# Pairing a Three-Stranded Minibinder with a VOC Family Protein

The target is a VOC family protein from Pseudomonadota.

Target sequence: MNTAPQLAFAGDCRQAFEFYARLMGGVITVMNTFGANEDKALPPGSTAAAPDQVRFAELSLGHSVLRGNDVPPDQHVPMQGFSVSLHIEGANEARRIFEALSEGGTVTTPLAEVDWADRVDLVDRFGMVTDRFGVPWLVLAVKG

Starting binder sequence: GFKAVKDEDGEFFAKEVEKEGNNQRIIAINQDDVGITLEDVERDPELAKEIDKILYEAVKTAKNQEDVKKVKEKLKELHKKFQ

The predicted pose of the binder on its target:
Amino acid sequence: MNTAPQLAFAGDCRQAFEFYARLMGGVITVMNTFGANEDKALPPGSTAAAPDQVRFAELSLGHSVLRGNDVPPDQHVPMQGFSVSLHIEGANEARRIFEALSEGGTVTTPLAEVDWADRVDLVDRFGMVTDRFGVPWLVLAVKG
Amino acid sequence: GFKAVKDEDGEFFAKEVEKEGNNQRIIAINQDDVGITLEDVERDPELAKEIDKILYEAVKTAKNQEDVKKVKEKLKELHKKFQ
């Protein structure tokens, strides 16, 4: 039994996952698009998905995965009420990733040294950012 | 081949392979991580061919960050040979 985030995007899931893959050094193990196939039964009021819209995507980081999909823009709601936690070894690597996630996004807590974190013994820095794809991140630098 | 892309977050190489049912596997690697520029690739077709071979094997077999790290090391070593 496993759990993982399933992130719903407004049409840019592929772009987001390709960005995460190169930034975090992961691999996209599944990128499933609707393709040119017609949906035989659509819910009332639904628009047919464009062929390049993502039905299901999975990014592997090894011990964890991110999952995602696109939804029609008229059905999309903002990702809120949660964060995706990143635990990154080393302050320099954490800063590099945090800065990349910040481009075109909104920093809600600047990445800075913490005076409260001793729960995992090795937390050095903490920051929060919602990236340009609307994904809310919680970044934890683990001391080297 | 592979794609050489420039967007607002930088320059990267991407390789994808199709699987059954409109599924793709994708690997994407920042050019800065391996020190190979778009200009290097444009100037040397043999380098581009070797990059494509490495990325093709990687996209079929890589499973995690450790595998991607090994791919990056292979690309760095390849670049040294072509300098």

Every structure and every effect on binding described here was computed, not measured in the laboratory.

## The third strand and R14

The first mutant carries Q24E/Q31M. In the starting design, the baseline here, binder Q24 lies on the third strand, where it hydrogen-bonds to target R14 and pairs backbone to backbone with target M31. Binder Q31, in the loop that follows, has no lasting contact with the target. The double substitution is predicted to boost binding, and it becomes the baseline. E24 keeps the backbone pairing and now forms a salt bridge with R14, while M31 of the binder still touches nothing on the target. Nearby, binder E16 gives up its own salt bridge with R14, and F13 replaces F12 against target R22. A negative charge facing a positive one probably suits position 24, but the two substitutions were not separated, so the gain belongs to the pair.

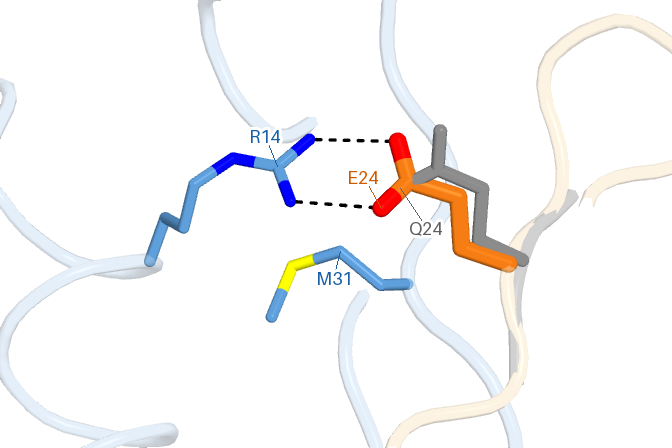
Q24E in close-up, with the old side chain in gray, the new one in orange and target residues R14 and M31 in blue. These views use one predicted model apiece and draw its polar contacts as dashes; the text counts only contacts that most of the models share.

## The second strand beside E18 and R22

The next mutant is K15D. Binder K15 sits on the second strand and forms a salt bridge with target E18. Reversing its charge leaves the predicted binding about level, so the baseline stands. D15 turns to the opposite partner, forming a salt bridge with target R22. Around it, binder D7 loses its contact and salt bridge with R22, and D9 loses its salt bridge with target R132. The likely reading is an exchange: this part of the target offers both charges, so either sign finds a partner, at some cost to the acids nearby.

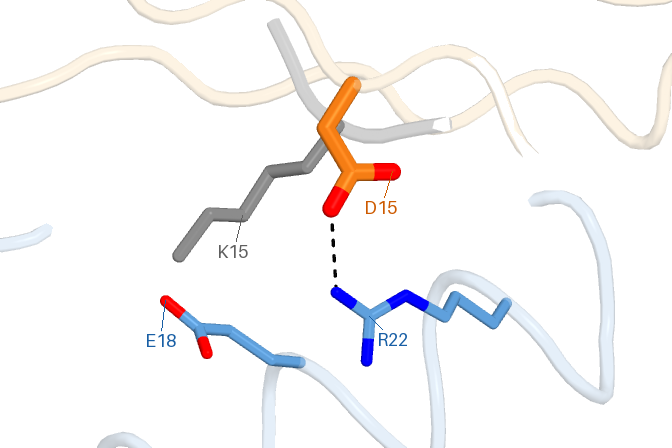
K15D in close-up, with target residues E18 and R22.

## The third strand along I28 and T29

R25Y/I26A changes two neighbours on the third strand. Binder R25 lies against target T29. Binder I26 pairs backbone to backbone with target I28 and rests its side chain on I28 and M31. The double mutant is expected to hurt binding badly, and the baseline is kept. Neither new side chain settles into a position the model trusts, so no replacement contacts can be described. One plausible factor is that alanine offers far less hydrophobic surface than isoleucine, though the share owed to each substitution is unknown.

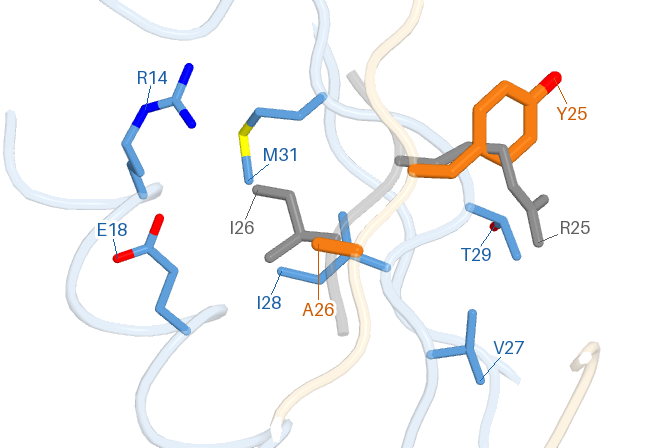
I26A and R25Y in close-up, with target residues R14, E18, V27, I28, T29 and M31.

N22T/I26M returns to the same strand and the loop before it. Binder N22 pairs backbone to backbone with target T33, and I26 makes the contacts just described. The modelled interaction gets much weaker, and the baseline does not change. Yet the contacts look fuller: T22 keeps the pairing and adds a hydrogen bond to target N32, while M26 keeps its pairing with I28, still touches I28 and M31, and reaches E18 as well. The contacts therefore do not explain the drop, and this mutant alone cannot say which substitution matters more.

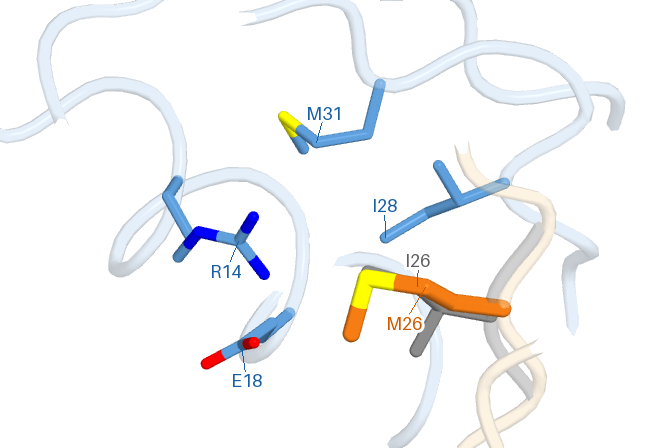
I26M in close-up, with target residues R14, E18, I28 and M31.

I26L tests the isoleucine position alone. The residue it replaces is the one paired with target I28 and resting on I28 and M31. The predicted effect is negative, and I26 stays in the baseline. L26 preserves the backbone pairing and the contact with I28, but touches E18 in place of M31. Leucine is as hydrophobic as isoleucine and the same size, so the difference probably lies in shape, with the branch of isoleucine closer to the backbone suiting this spot better.

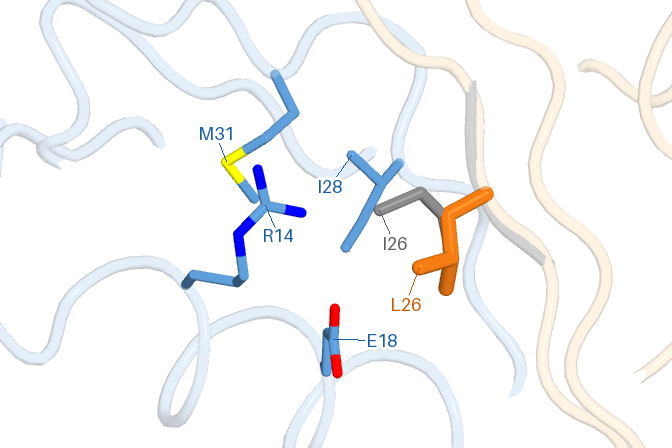
I26L in close-up, with target residues R14, E18, I28 and M31.

## The third helix, the N22 loop and V27

V68M moves to the binder's third helix, where V68 rests against target G25. The substitution is predicted to leave binding essentially unchanged, and the baseline is retained. M68 still covers G25 and also reaches target V27, which binder I27 now touches too. The longer side chain gains some hydrophobic contact, but the prediction gives that extra reach no clear value.

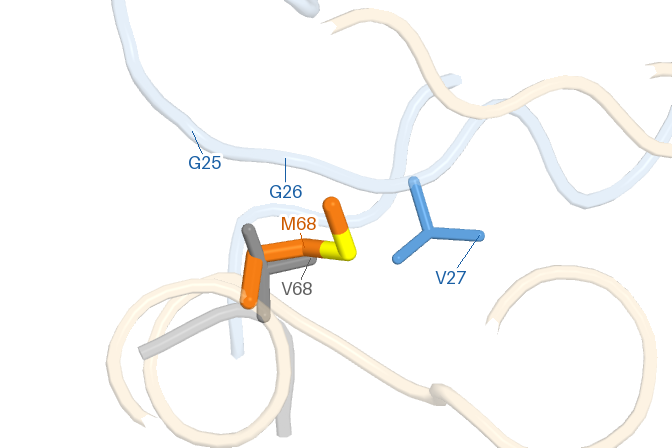
V68M in close-up, with target residues G25, G26 and V27.

N22T appears next on its own. In the baseline, binder N22 sits in the loop before the third strand and pairs backbone to backbone with target T33. The single substitution is expected to hurt binding, and N22 is kept. The side chain of T22 hydrogen-bonds to N32 and to the backbone of T33. Elsewhere, binder E8 loses its salt bridge with R132, while D9 gains one with R22. Threonine is polar, like asparagine, and finds partners here, so the local contacts do not account for the loss.

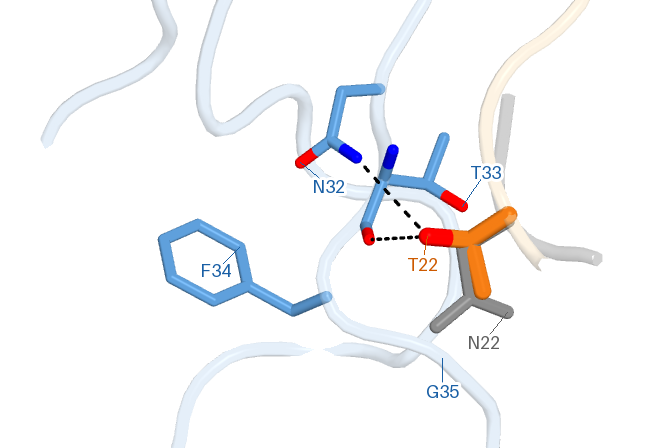
N22T in close-up, with target residues N32, T33, F34 and G35.

I27L concerns a third-strand residue whose side chain only grazes target V27. Binding is predicted to hold steady, leaving the baseline as it was. L27 grazes V27 in the same way. Binder A62 comes into contact with V27, and the E8 salt bridge with R132 disappears. Swapping one hydrophobic side chain for another of equal size at such a light contact would be expected to change little.

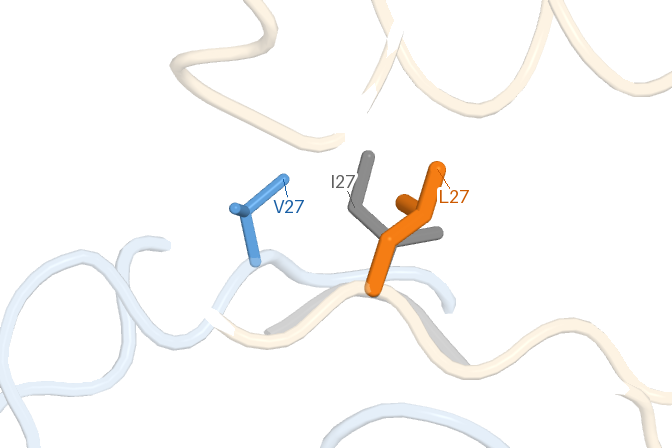
I27L in close-up, with target residue V27.

## The third strand over the target's helix

I26F places an aromatic ring where I26 pairs with target I28 and covers I28 and M31. The modelled interaction gets weaker, and isoleucine remains in the baseline. F26 keeps the backbone pairing and the contact with I28. It also touches E18 and A21 on the target's helix, but no longer M31. Phenylalanine is hydrophobic but bulkier, and the ring may fit this position less well than the compact isoleucine.

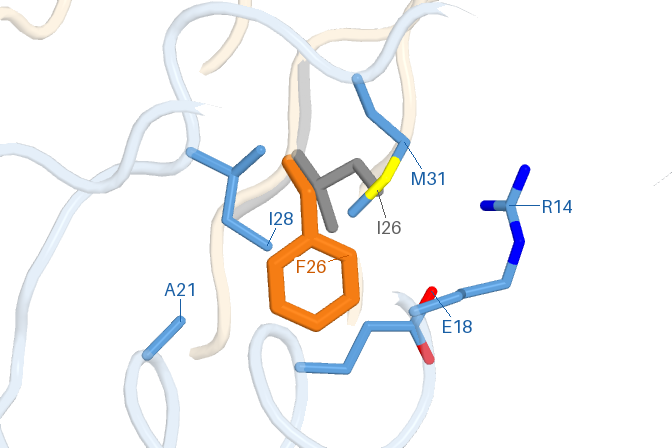
I26F in close-up, with target residues R14, E18, A21, I28 and M31.

A28F lies two residues further along the same strand. Binder A28 is a small side chain touching target R22. Here the predicted effect is positive, and F28 enters the baseline. The new ring spans E18, A21 and R22. Binder G21 also gains a backbone hydrogen bond to N32, and F12 takes over from F13 against R22, although D9 loses its salt bridge with R132. The likely reason is size: a broad aromatic side chain covers a stretch of the helix that alanine cannot reach.

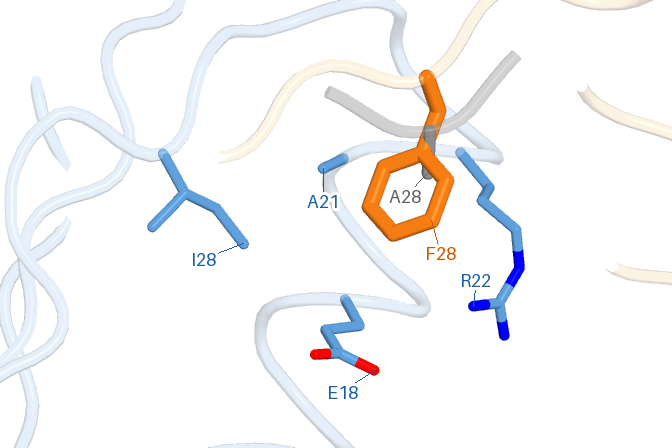
A28F in close-up, with target residues E18, A21, R22 and I28.

D7Y/E24G removes two acids. Binder D7, on the first strand, touches target R22 and forms a salt bridge with it. E24 has its salt bridge with R14 and its backbone pairing with M31. The double mutant is predicted to bind about as well as the baseline, which is not replaced. Y7 still touches R22 without the salt bridge, and G24 retains only the backbone pairing. Binder E16 then forms a salt bridge with R14, and D9 forms one with R22. These neighbouring acids may compensate for the missing charges, although the two substitutions could also have offsetting effects.

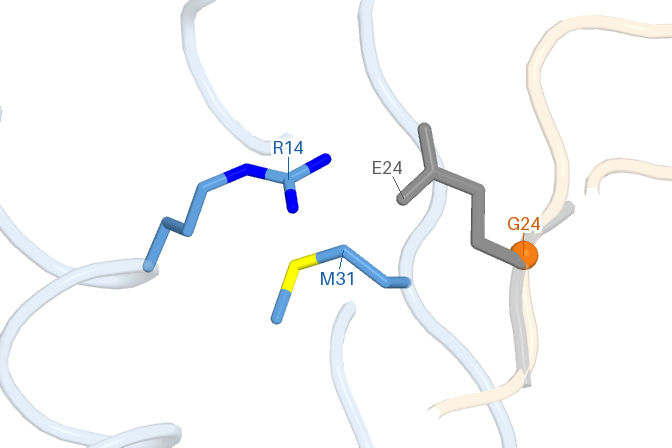
E24G in close-up, with target residues R14 and M31.

## The loops, the charged edge and the strand between them

E8I/N22L puts hydrophobic side chains in two binder loops. E8 forms a salt bridge with target R132, and N22 lightly meets M31, N32 and T33. Together the substitutions are expected to hurt, so both original residues stay. I8 touches target A100 and E103 instead. L22 pairs backbone to backbone with T33 and lies against target G35, while G21 loses its hydrogen bond to N32. An uncharged isoleucine cannot replace the salt bridge with R132, which may contribute, but the effects of the two changes remain entangled.

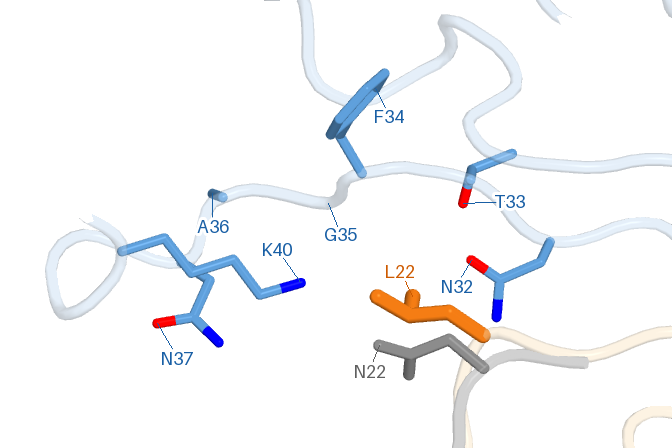
N22L in close-up, with target residues N32, T33, F34, G35, A36, N37 and K40.

F12Y/I26Q adds polarity on two strands. Binder F12 rests against target R22, and I26 pairs with and covers I28. The pair of substitutions is predicted to diminish binding, and the baseline holds. Y12 still covers R22. Q26 keeps the backbone pairing and its contact with I28, and it gains contact and a hydrogen bond with E18. A polar side chain may be less at home against hydrophobic I28, even with that new bond, but the mutant does not isolate position 26.

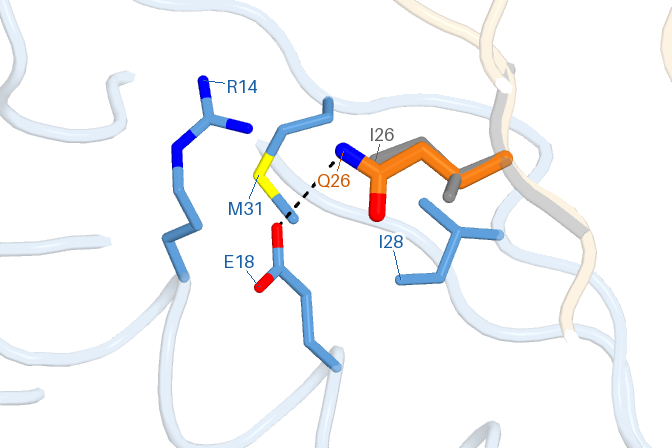
I26Q in close-up, with target residues R14, E18, I28 and M31.

E24Q/R25A alters neighbouring residues on the third strand. In the baseline, E24 forms the salt bridge with R14 and R25 covers T29. The modelled interaction becomes weaker, and the baseline goes forward unaltered. Q24 hydrogen-bonds to R14 and keeps its pairing with M31, while A25 makes only slight contact with I28 and T29. Losing a negative charge opposite R14 and losing side-chain size over T29 are both plausible causes, and they cannot be told apart here.

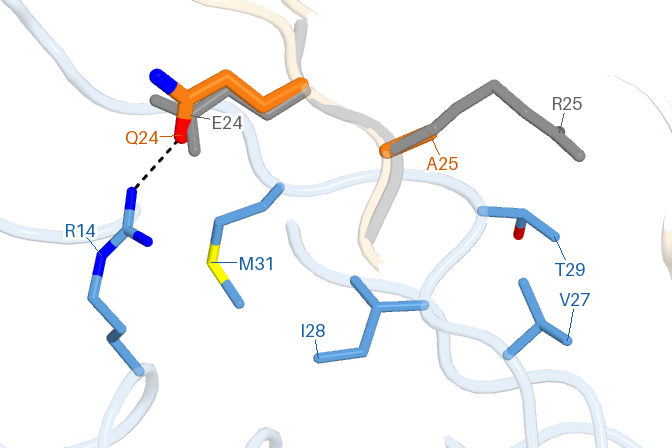
E24Q and R25A in close-up, with target residues R14, V27, I28, T29 and M31.

F28D replaces the ring that spans target E18, A21 and R22 with a short acid. Binding is predicted to suffer, and F28 stays. D28 touches R22 and forms a salt bridge with it, but no longer meets E18 or A21. Binder K15 now forms a salt bridge with E18, while D7 loses its salt bridge with R22. The new charge pairing apparently does not make up for the broad aromatic surface that is lost.

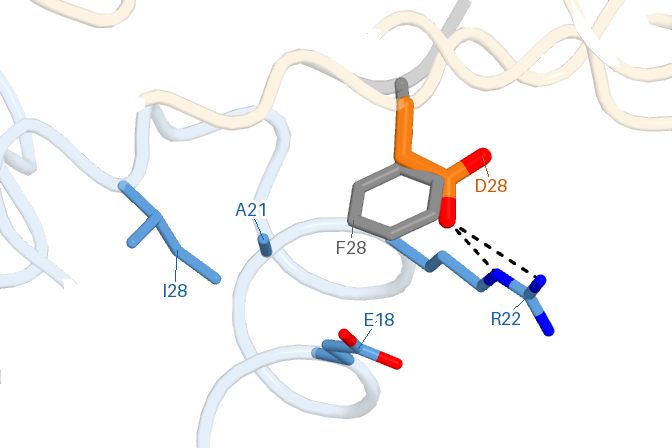
F28D in close-up, with target residues E18, A21, R22 and I28.

## From T29 to the first strand and first helix

R25F isolates the position where binder R25 lies over target T29. The predicted effect is negative, and arginine is retained. F25 covers the same threonine, so contact alone does not explain the result. Phenylalanine lacks arginine's positive charge and polarity, which may matter here, but no charged partner for R25 appears in the baseline.

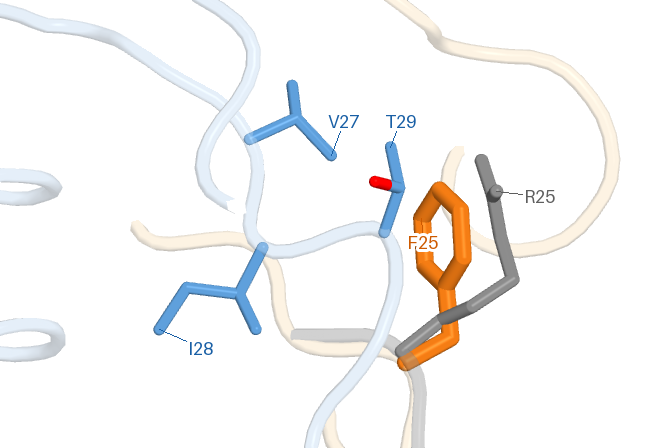
R25F in close-up, with target residues V27, I28 and T29.

V5A trims a first-strand side chain that just meets target R22. The mutant is expected to lose a great deal of binding, and V5 is kept. A5 has no lasting contact with the target, and D7 no longer lies against R22, although V68 regains contact with G25. Alanine provides less hydrophobic bulk, but so slight a contact does not explain so large a drop.

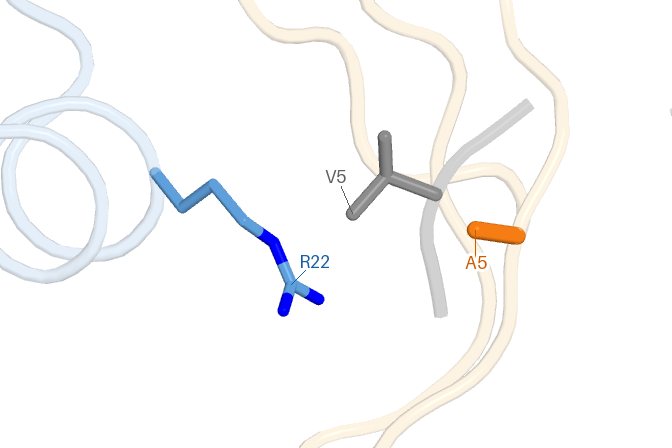
V5A in close-up, with target residue R22.

R43K lies on the binder's first helix, where R43 has no lasting contact with the target. The substitution is predicted to boost binding, and K43 joins the baseline. K43 does not touch the target either. Elsewhere, K15 forms a salt bridge with E18, I26 regains contact with M31, and F13 replaces F12 against R22, while D7 loses its salt bridge there. Both residues are positively charged, and the contacts offer no direct reason for the gain.

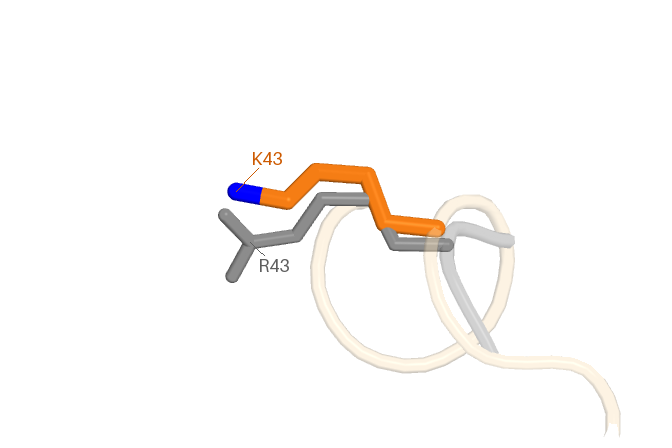
R43K in close-up, with no target residue near enough to be drawn.

F28Y revisits the ring touching target E18, A21 and R22. Predicted binding is about equal, so phenylalanine stays in the baseline. Y28 keeps E18 and R22, adds a hydrogen bond to E18 and no longer touches A21. Binder Q65 also loses its contact with G25. The tyrosine keeps the aromatic surface, and its new polar bond may balance what is given up.

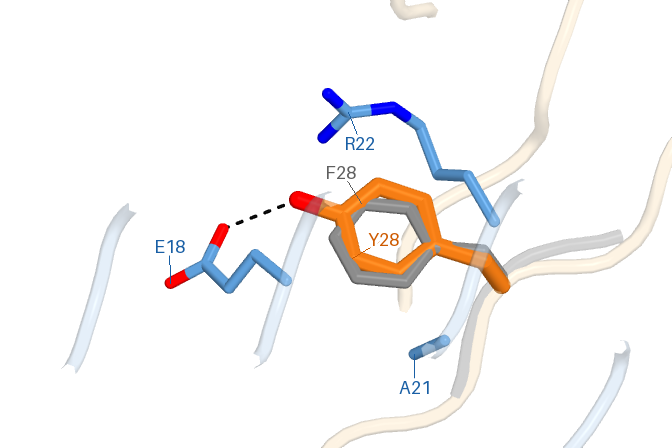
F28Y in close-up, with target residues E18, A21 and R22.

## The complete interface

The best design combines Q24E, Q31M, A28F and R43K, and is predicted to bind far better than the starting design.

Final binder sequence: GFKAVKDEDGEFFAKEVEKEGNNERIIFINMDDVGITLEDVEKDPELAKEIDKILYEAVKTAKNQEDVKKVKEKLKELHKKFQ

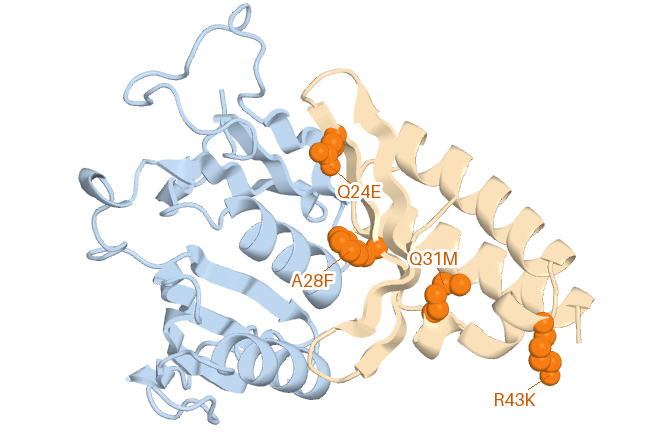
The whole final complex, with the target in pale blue, the binder in pale orange and the side chains that differ from the start as orange spheres.

## What this target wants from a binder

The predictions favor a third strand that pairs with the target's own strand and places a different kind of side chain at each key position. At position 26, isoleucine against I28 and M31 is the preferred choice. Leucine and phenylalanine are each predicted to weaken binding on their own, and alanine, methionine and glutamine appear only in weaker double mutants. More contacts at this position do not mean better predicted binding.

At position 28, a broad aromatic side chain suits E18, A21 and R22. Phenylalanine and tyrosine are predicted to be about equal, while alanine and aspartate do less well. At position 25, arginine over T29 is favored over phenylalanine; tyrosine and alanine also fare poorly, but only in combinations.

Charge should complement the target. Glutamate at position 24 fits R14, though its benefit was never isolated, and a nearby acid may partly cover its absence. Position 15 tolerates either charge because E18 and R22 are both close. An acid at position 8 can pair with R132, but its own importance remains unproven.

In the loop, asparagine at position 22 is favored over threonine, and leucine there is doubtful. V5 is worth keeping despite its slight contact. Positions 27 and 68 accept the hydrophobic changes tried, with no predicted gain. The benefit of lysine at position 43 is a reminder that a residue away from the interface can matter for reasons the contacts do not show.

What to avoid, then, is trading the isoleucine at 26 for another side chain merely to gain contacts, shrinking the aromatic residue at 28, or assuming that a new salt bridge will repay lost hydrophobic surface.